Researcher: A phenylalanine on a strand sits amid the loops of this site, on a Rieske 2Fe-2S domain-containing protein from a Nitrospinaceae bacterium.

The target sequence is: MPPPPEQKVEKLSIPVNQIPLGSSLVVDLQGSPVIVIHIEEGFAAFSAVCTHLGCIVKWARDEKFFKCPCHAGFFDAKGNVISGPPPEPLHAIPIEVRDETIVFV

The starting 91-residue minibinder is: RRERVRQALLYAFLRAAGGIAAFAEKNGHPDFFRIFDREMEAPGSSPEEQLAALERMREAVSDEGLRRNIQENIEEYKRAVERIEREAAAQ

A model of the two together, with the target as the first chain:
């Protein structure tokens, strides 16, 4: 009886109430860090890997931007670069909300 | 509305801060990031507080090229704030 990788992958299925409006959650999606944000338009997810040197970005609660802590890259809520060293946007990760749960599609 | 103005002012600050950081990274100023990170942890929410944070960065730096770049970003930030506030007043 193979133990499934345990759906301890709560990270693959995230109840919406774990991410209040304005906040974020970083989860592991098959070995890759993904950051999910809750904005007025709904939920969005991006690779949390900064496109400059691979540091993990943070979401500034209520201020609606991502910050790379290593060299001050700033990204907007759509993952586009506002300024700083990063050369490209954060990679968007497809998600849907199903039954009050965020799923990766 | 006022939320749009606050967001625009914040983004003007982030453009200036990010421009400084990009220059510092490209030109090999690793010691600057300690100063930069300290100021970016709590720069305040008003344009005046954010300007003061940028000015403290400039004053903490001895390298002439980096100081000049910080000053250029400060001047661009001031112009952006004036434009944003002027446009908001016209609404």
């Amino acid at each position: 009886m193979p133990p499934p990788p345990e759906q301890k992958v709560e990270k693959l299925s995230i109840p919406v109430n774990q991410i209040p409006l304005g906040s974020s959650l970083v989860v592991d999606l098959q070995g890759s860090p993904v950051i999910v944000i809750h904005i007025e338009e709904g939920f969005a997810a991006f690779s949390a890997v900064c496109t400059h040197l691979g540091c993990i970005v943070k979401w500034a609660r209520d201020e609606k931007f991502f910050k790379c802590p290593c060299h001050a890259g700033f990204f907007d809520a759509k993952g586009n670069v506002i300024s700083g060293p990063p050369p490209e946007p954060l990679h968007a990760i497809p998600i849907e909300v199903r039954d009050e749960t965020i799923v990766f599609v | 509305r006022r939320e749009r103005v606050r967001q625009a002012l914040l983004y003007a600050f982030l453009r200036a801060a990010g421009g400084i950081a990009a220059f510092a990274e490209k030109n090999g100023h690793p010691d600057f990031f300690r100063i930069f990170d300290r100021e970016m942890e709590a720069p305040g929410s008003s344009p005046e507080e954010q300007l003061a944070a940028l000015e403290r960065m400039r004053e903490a730096v001895s390298d002439e090229g980096l100081r000049r770049n910080i000053q250029e970003n400060i001047e661009e930030y001031k112009r952006a704030v004036e434009r944003i506030e002027r446009e908001a007043a016209a609404q």

How do they meet?

Modeller: The binder's first two helices lie against that phenylalanine, target F74, and its neighbours. All structures and outcomes here are computed predictions, plausible but untested by experiment. Each variant is compared with the template, the best design so far.

Researcher: Binder Q7, in helix 1, hydrogen-bonds to the backbone of target E63. Briefly, Q7K and binding?

Modeller: It's predicted to impair it. No reliable pose emerges, so I can only infer that lysine is a poor substitute in that hydrogen bond.

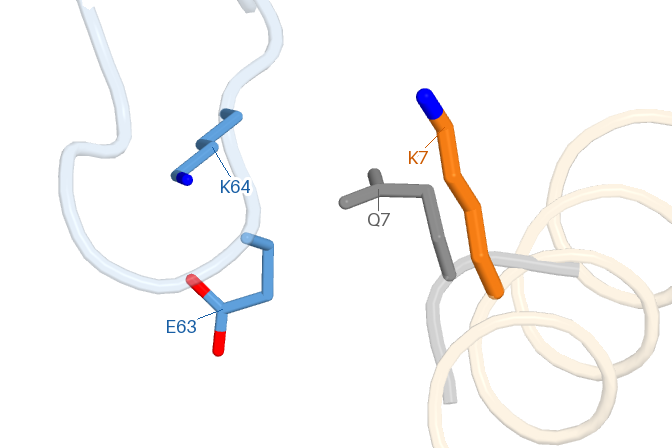
Q7K near target E63 and K64, with the old side chain gray, the new one orange and target residues blue. The close-ups each come from a single predicted structure, whose polar contacts are dashed; the text goes by what most predictions agree on, which may be fewer bonds.

Researcher: Binder Y11 hydrogen-bonds to target K64's backbone and rests against D76 and I82, while binder F33, in helix 2, meets target H71. Would Y11R with F33K make the binder better?

Modeller: Probably not; it looks worse. Its placement becomes uncertain. Trading either ring for a flexible, charged chain may cost packing.

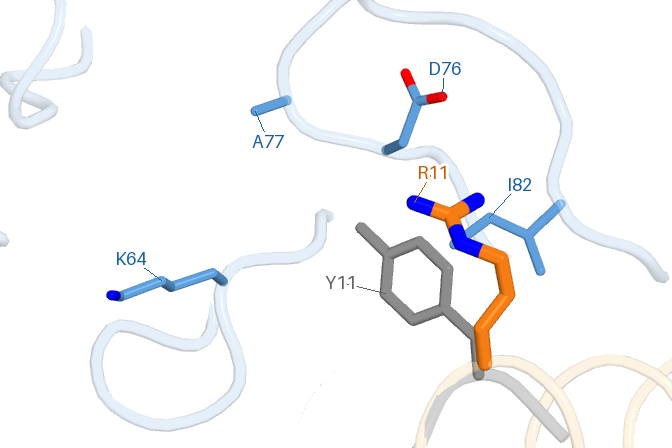
Y11R beside target K64, D76, A77 and I82.

Researcher: Binder A17 grazes target F74, and binder M40 lies against it. What's the verdict on A17I with M40F?

Modeller: Favourable: predicted binding improves, and this becomes the template. I17 presses on target F74, F40 on target K67, and binder P43 on target E63, though Y11 loses its hydrogen bond. The larger hydrophobic groups probably fill space better, but neither earns the credit alone.

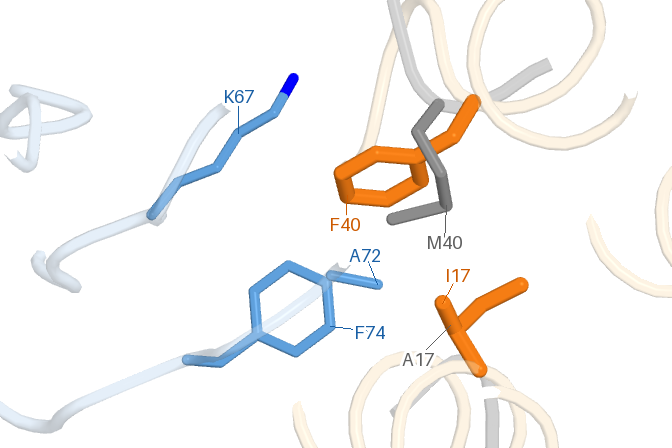
M40F and A17I with target K67, A72 and F74.

Researcher: Binder G18 skims target A72, F74, S83 and G84. Binder E25 hydrogen-bonds to target H52 and contacts P85. What do G18M and E25S do to binding?

Modeller: They impair it severely in the prediction, leaving no dependable pose. Methionine may not fit, and serine may fall short of target H52.

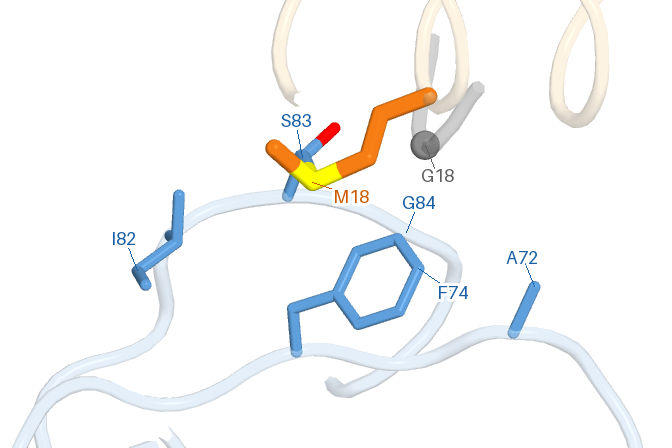
G18M among target A72, F74, I82, S83 and G84.

Researcher: Would G18S, at that same close approach, help alongside F40L, which replaces the ring on target K67?

Modeller: Probably not; it looks about unchanged, so the template stays. S18 hydrogen-bonds to target S83 and the backbones of A72 and G84, but L40 hardly reaches the target and binder Q7 loses its hydrogen bond. Gains and losses may cancel.

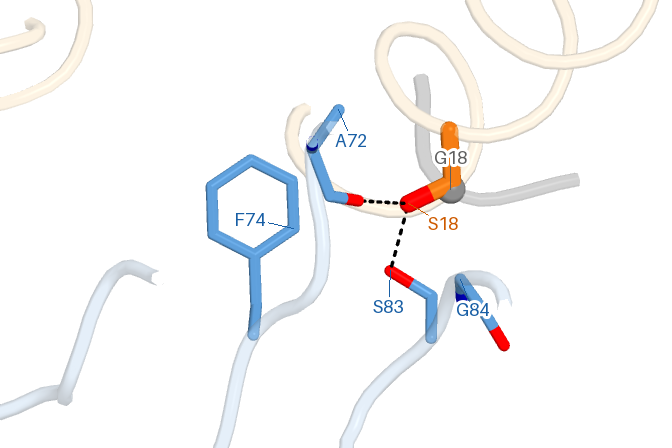
G18S with target A72, F74, S83 and G84.

Researcher: Binder G19 brushes target S83, and binder F40 still rests on target K67. Your verdict on G19A with F40M?

Modeller: Unfavourable, with weaker binding expected. A19 makes only glancing contact, and M40 settles on target A72. That suggests the ring is useful, although G19A could share the blame.

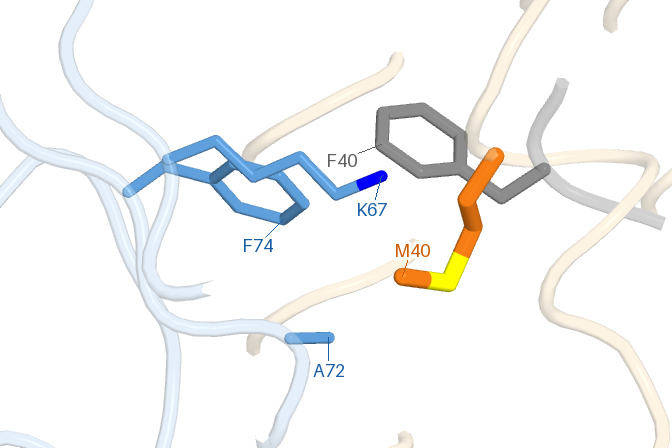
F40M near target K67, A72 and F74.

Researcher: Binder P30, in helix 2, has no lasting contact with the target. Briefly, P30E and binding?

Modeller: Essentially no predicted effect, so it isn't kept. E30 hydrogen-bonds to target H71, but binder F36 leaves target F74 and binder P43 leaves target E63, perhaps offsetting the gain.

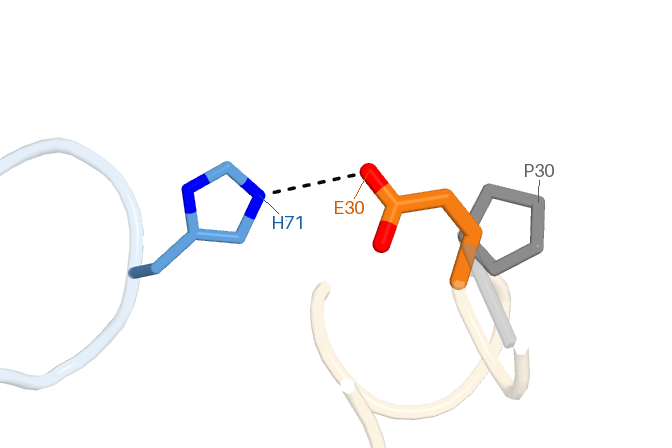
P30E beside target H71.

Researcher: Binder R15 lightly touches target I82 and S83, and binder F33 sits on target H71. Would R15E with F33Y be an improvement?

Modeller: Probably not; it looks worse. E15 stays peripheral, while Y33 spreads across target C70, H71 and A72. Binder F36 loses target A72 and F74, so tyrosine may be displacing its neighbour.

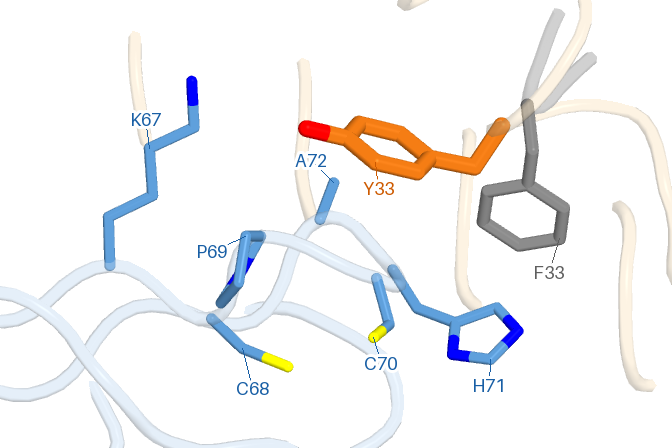
F33Y with the target stretch from K67 to A72.

Researcher: In this template, binder Y11 leans on target I82. What's the verdict on Y11H?

Modeller: Neutral. Computed binding is about the same, and tyrosine stays. Histidine also meets target I82, so a smaller ring seems sufficient here.

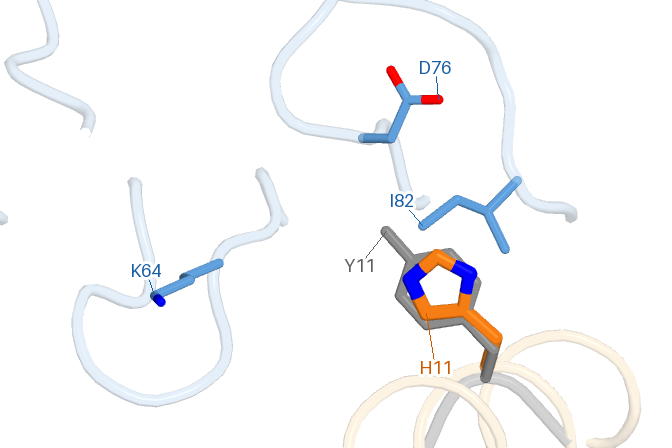
Y11H near target K64, D76 and I82.

Researcher: Binder L14 nestles among target F65, F74 and I82, its backbone hydrogen-bonding to S83. Binder A22 lies on target G84. How do L14M and A22Q affect binding?

Modeller: They're predicted to impair it greatly, with no trustworthy pose. Methionine may fit the hydrophobic patch less well than branched leucine, or glutamine may crowd the target loop.

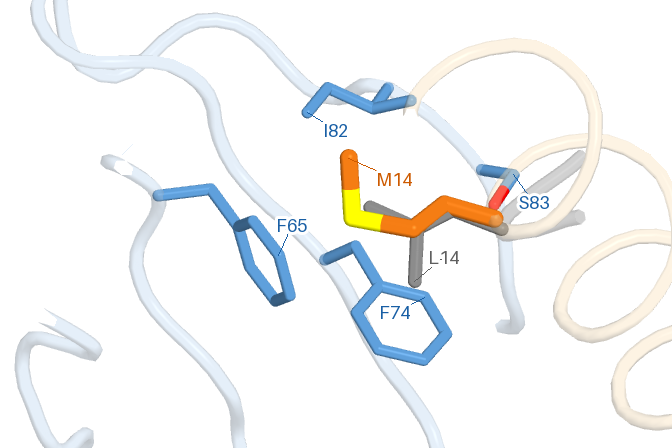
L14M among target F65, F74, I82 and S83.

Researcher: Binder Q7 hydrogen-bonds to target E63's backbone, and binder E25 to target H52. Would Q7N with E25M make the binder better?

Modeller: Probably not; it comes out worse. N7 has no stable contact, and M25 shifts to target H71. Asparagine is shorter and methionine lacks the carboxylate, so either lost hydrogen bond could be responsible.

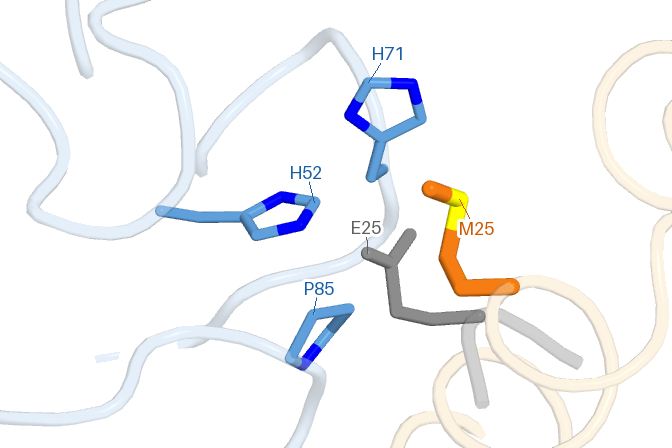
E25M with target H52, H71 and P85.

Researcher: Binder G18 lies close to target A72 and G84, and binder F33 against target H71. Your verdict on G18Q with F33Q?

Modeller: Strongly unfavourable, with much weaker predicted binding and no settled placement. Crowding at binder position 18 is plausible, though losing the aromatic ring may also matter.

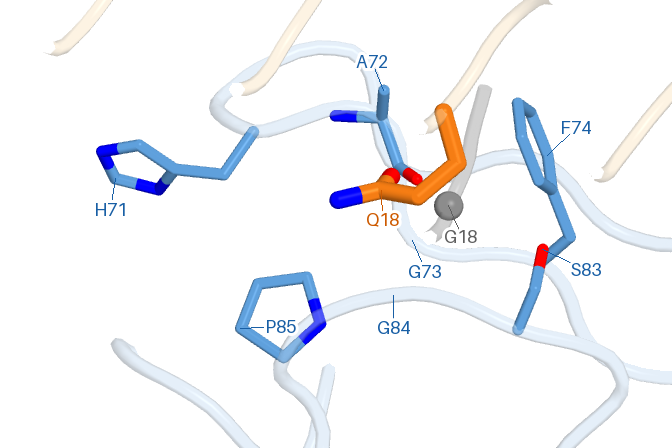
G18Q between target H71 to F74 and S83 to P85.

Researcher: Binder F36 covers target A72 and F74, while binder Q50, in helix 3, has no regular partner on the target. Briefly, F36L with Q50R and binding?

Modeller: They improve it in the prediction, and both enter the template. L36 keeps target A72, and R50 makes no steady contact. Binder F40 gains target F65, and Y11 regains its bond to target K64's backbone. Leucine may let the helices seat better, but its effect isn't isolated.

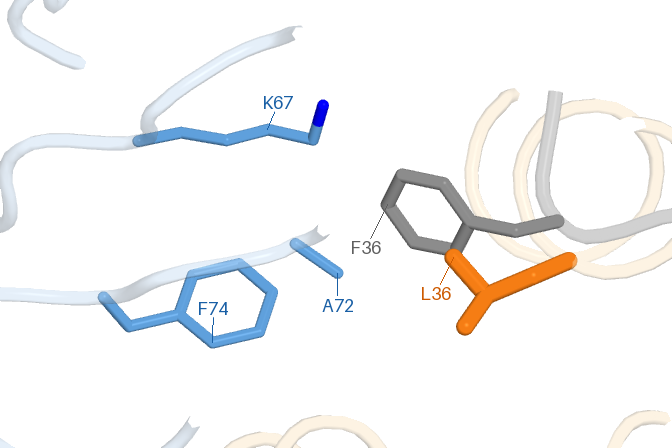
F36L near target K67, A72 and F74.

Researcher: Binder I17 presses on target F74, and binder A21 grazes target H71, A72 and P85. Would I17S with A21S help?

Modeller: Probably not; it looks far worse. Yet S17 still meets target F74, S21 hydrogen-bonds to target H71's backbone, and binder E3 gains a salt bridge to target K64. These contacts don't explain the drop. Burying polar hydroxyls in place of hydrocarbon may be costly.

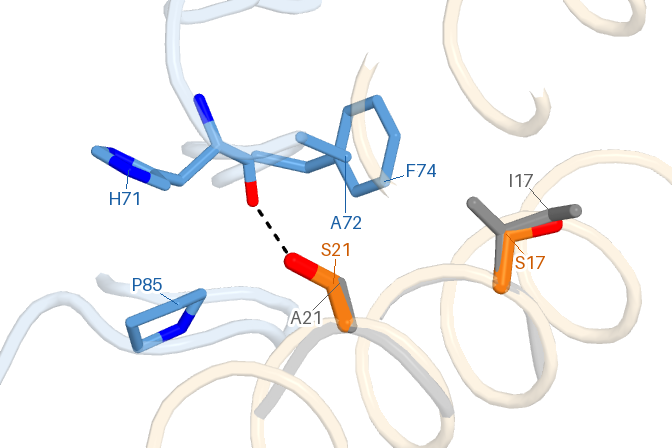
A21S and I17S with target H71, A72, F74 and P85.

Researcher: Binder Y11 contacts target K64, D76 and I82, and binder R15 now rests on that isoleucine too. What's the verdict on Y11D with R15Y?

Modeller: Very unfavourable: modelled binding is much weaker, and the pose is unresolved. Aspartate removes the ring and may repel target D76, though the new tyrosine could also interfere.

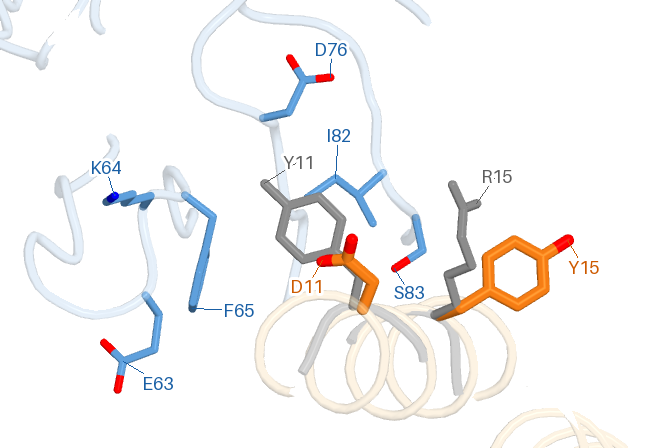
Y11D and R15Y near target K64, D76, I82 and S83.

Researcher: With binder R15 on target I82 and binder G18 skimming target F74 and G84, what do R15T and G18W do to binding?

Modeller: They're expected to impair it badly, and no convincing pose forms. Tryptophan is probably too large for the gap, and threonine may give up arginine's packing.

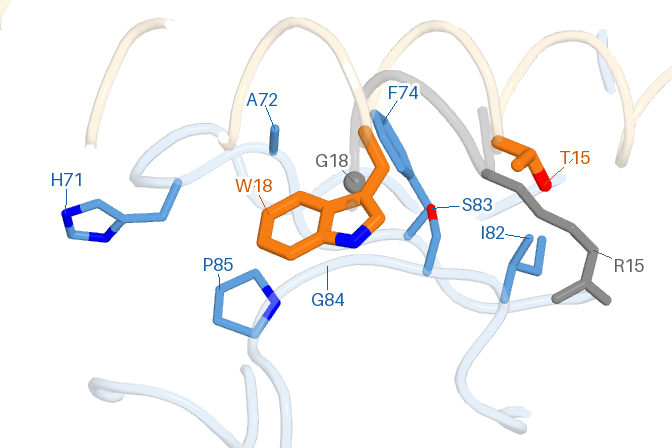
G18W and R15T with target A72, F74 and I82 to P85.

Researcher: Binder L10 lies against target E63 and F65. Would L10A make the binder better?

Modeller: Probably, yes, and it becomes the template. A10 keeps only target E63, but binder R50 now forms a salt bridge with that glutamate. Trimming the leucine plausibly gives the arginine room to reach it.

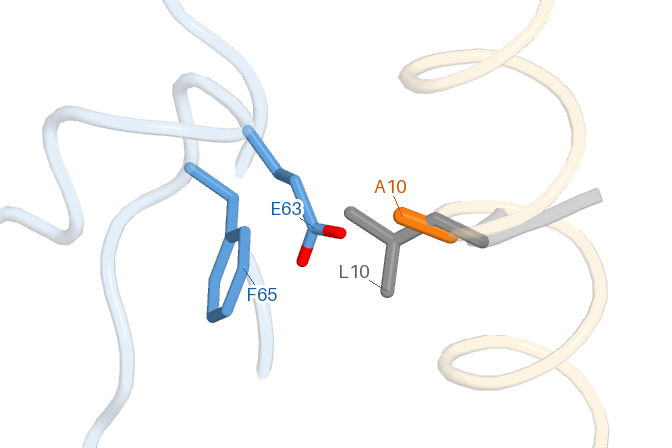
L10A beside target E63 and F65.

Researcher: Which design comes out best overall?

Modeller: The one carrying L10A, A17I, F36L, M40F and Q50R. It's predicted to be far better than the start, with a confidently modelled interface, although binder E3 sits near the like-charged target E40.

Its sequence is: RRERVRQALAYAFLRAIGGIAAFAEKNGHPDFFRILDREFEAPGSSPEERLAALERMREAVSDEGLRRNIQENIEEYKRAVERIEREAAAQ

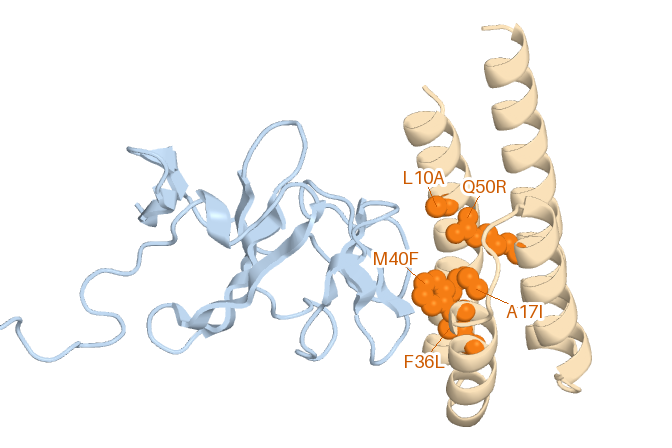
The final complex, with the target pale blue, the binder pale orange and side chains that differ from the start as orange spheres.

Researcher: What does this target want from a binder?

Modeller: The predictions favour hydrophobic cover for target F74 and its surroundings, from binder L14, I17 and F40, with L36 on target A72. Around that core, they favour a ring at binder position 11 against target I82, binder F33 on target H71, and binder E25 by target H52 and P85. Near target E63, they favour keeping binder Q7 and pairing a small residue at position 10 with arginine at 50.

Binder positions 18 and 22 seem best kept small, with serine apparently tolerated at 18. The predictions argue against bulk there, charge at 11, and serines at 17 and 21 together, though those warnings all come from paired mutations. Extra hydrogen bonds alone don't ensure better predicted binding, especially when hydrophobic packing is given up alongside them.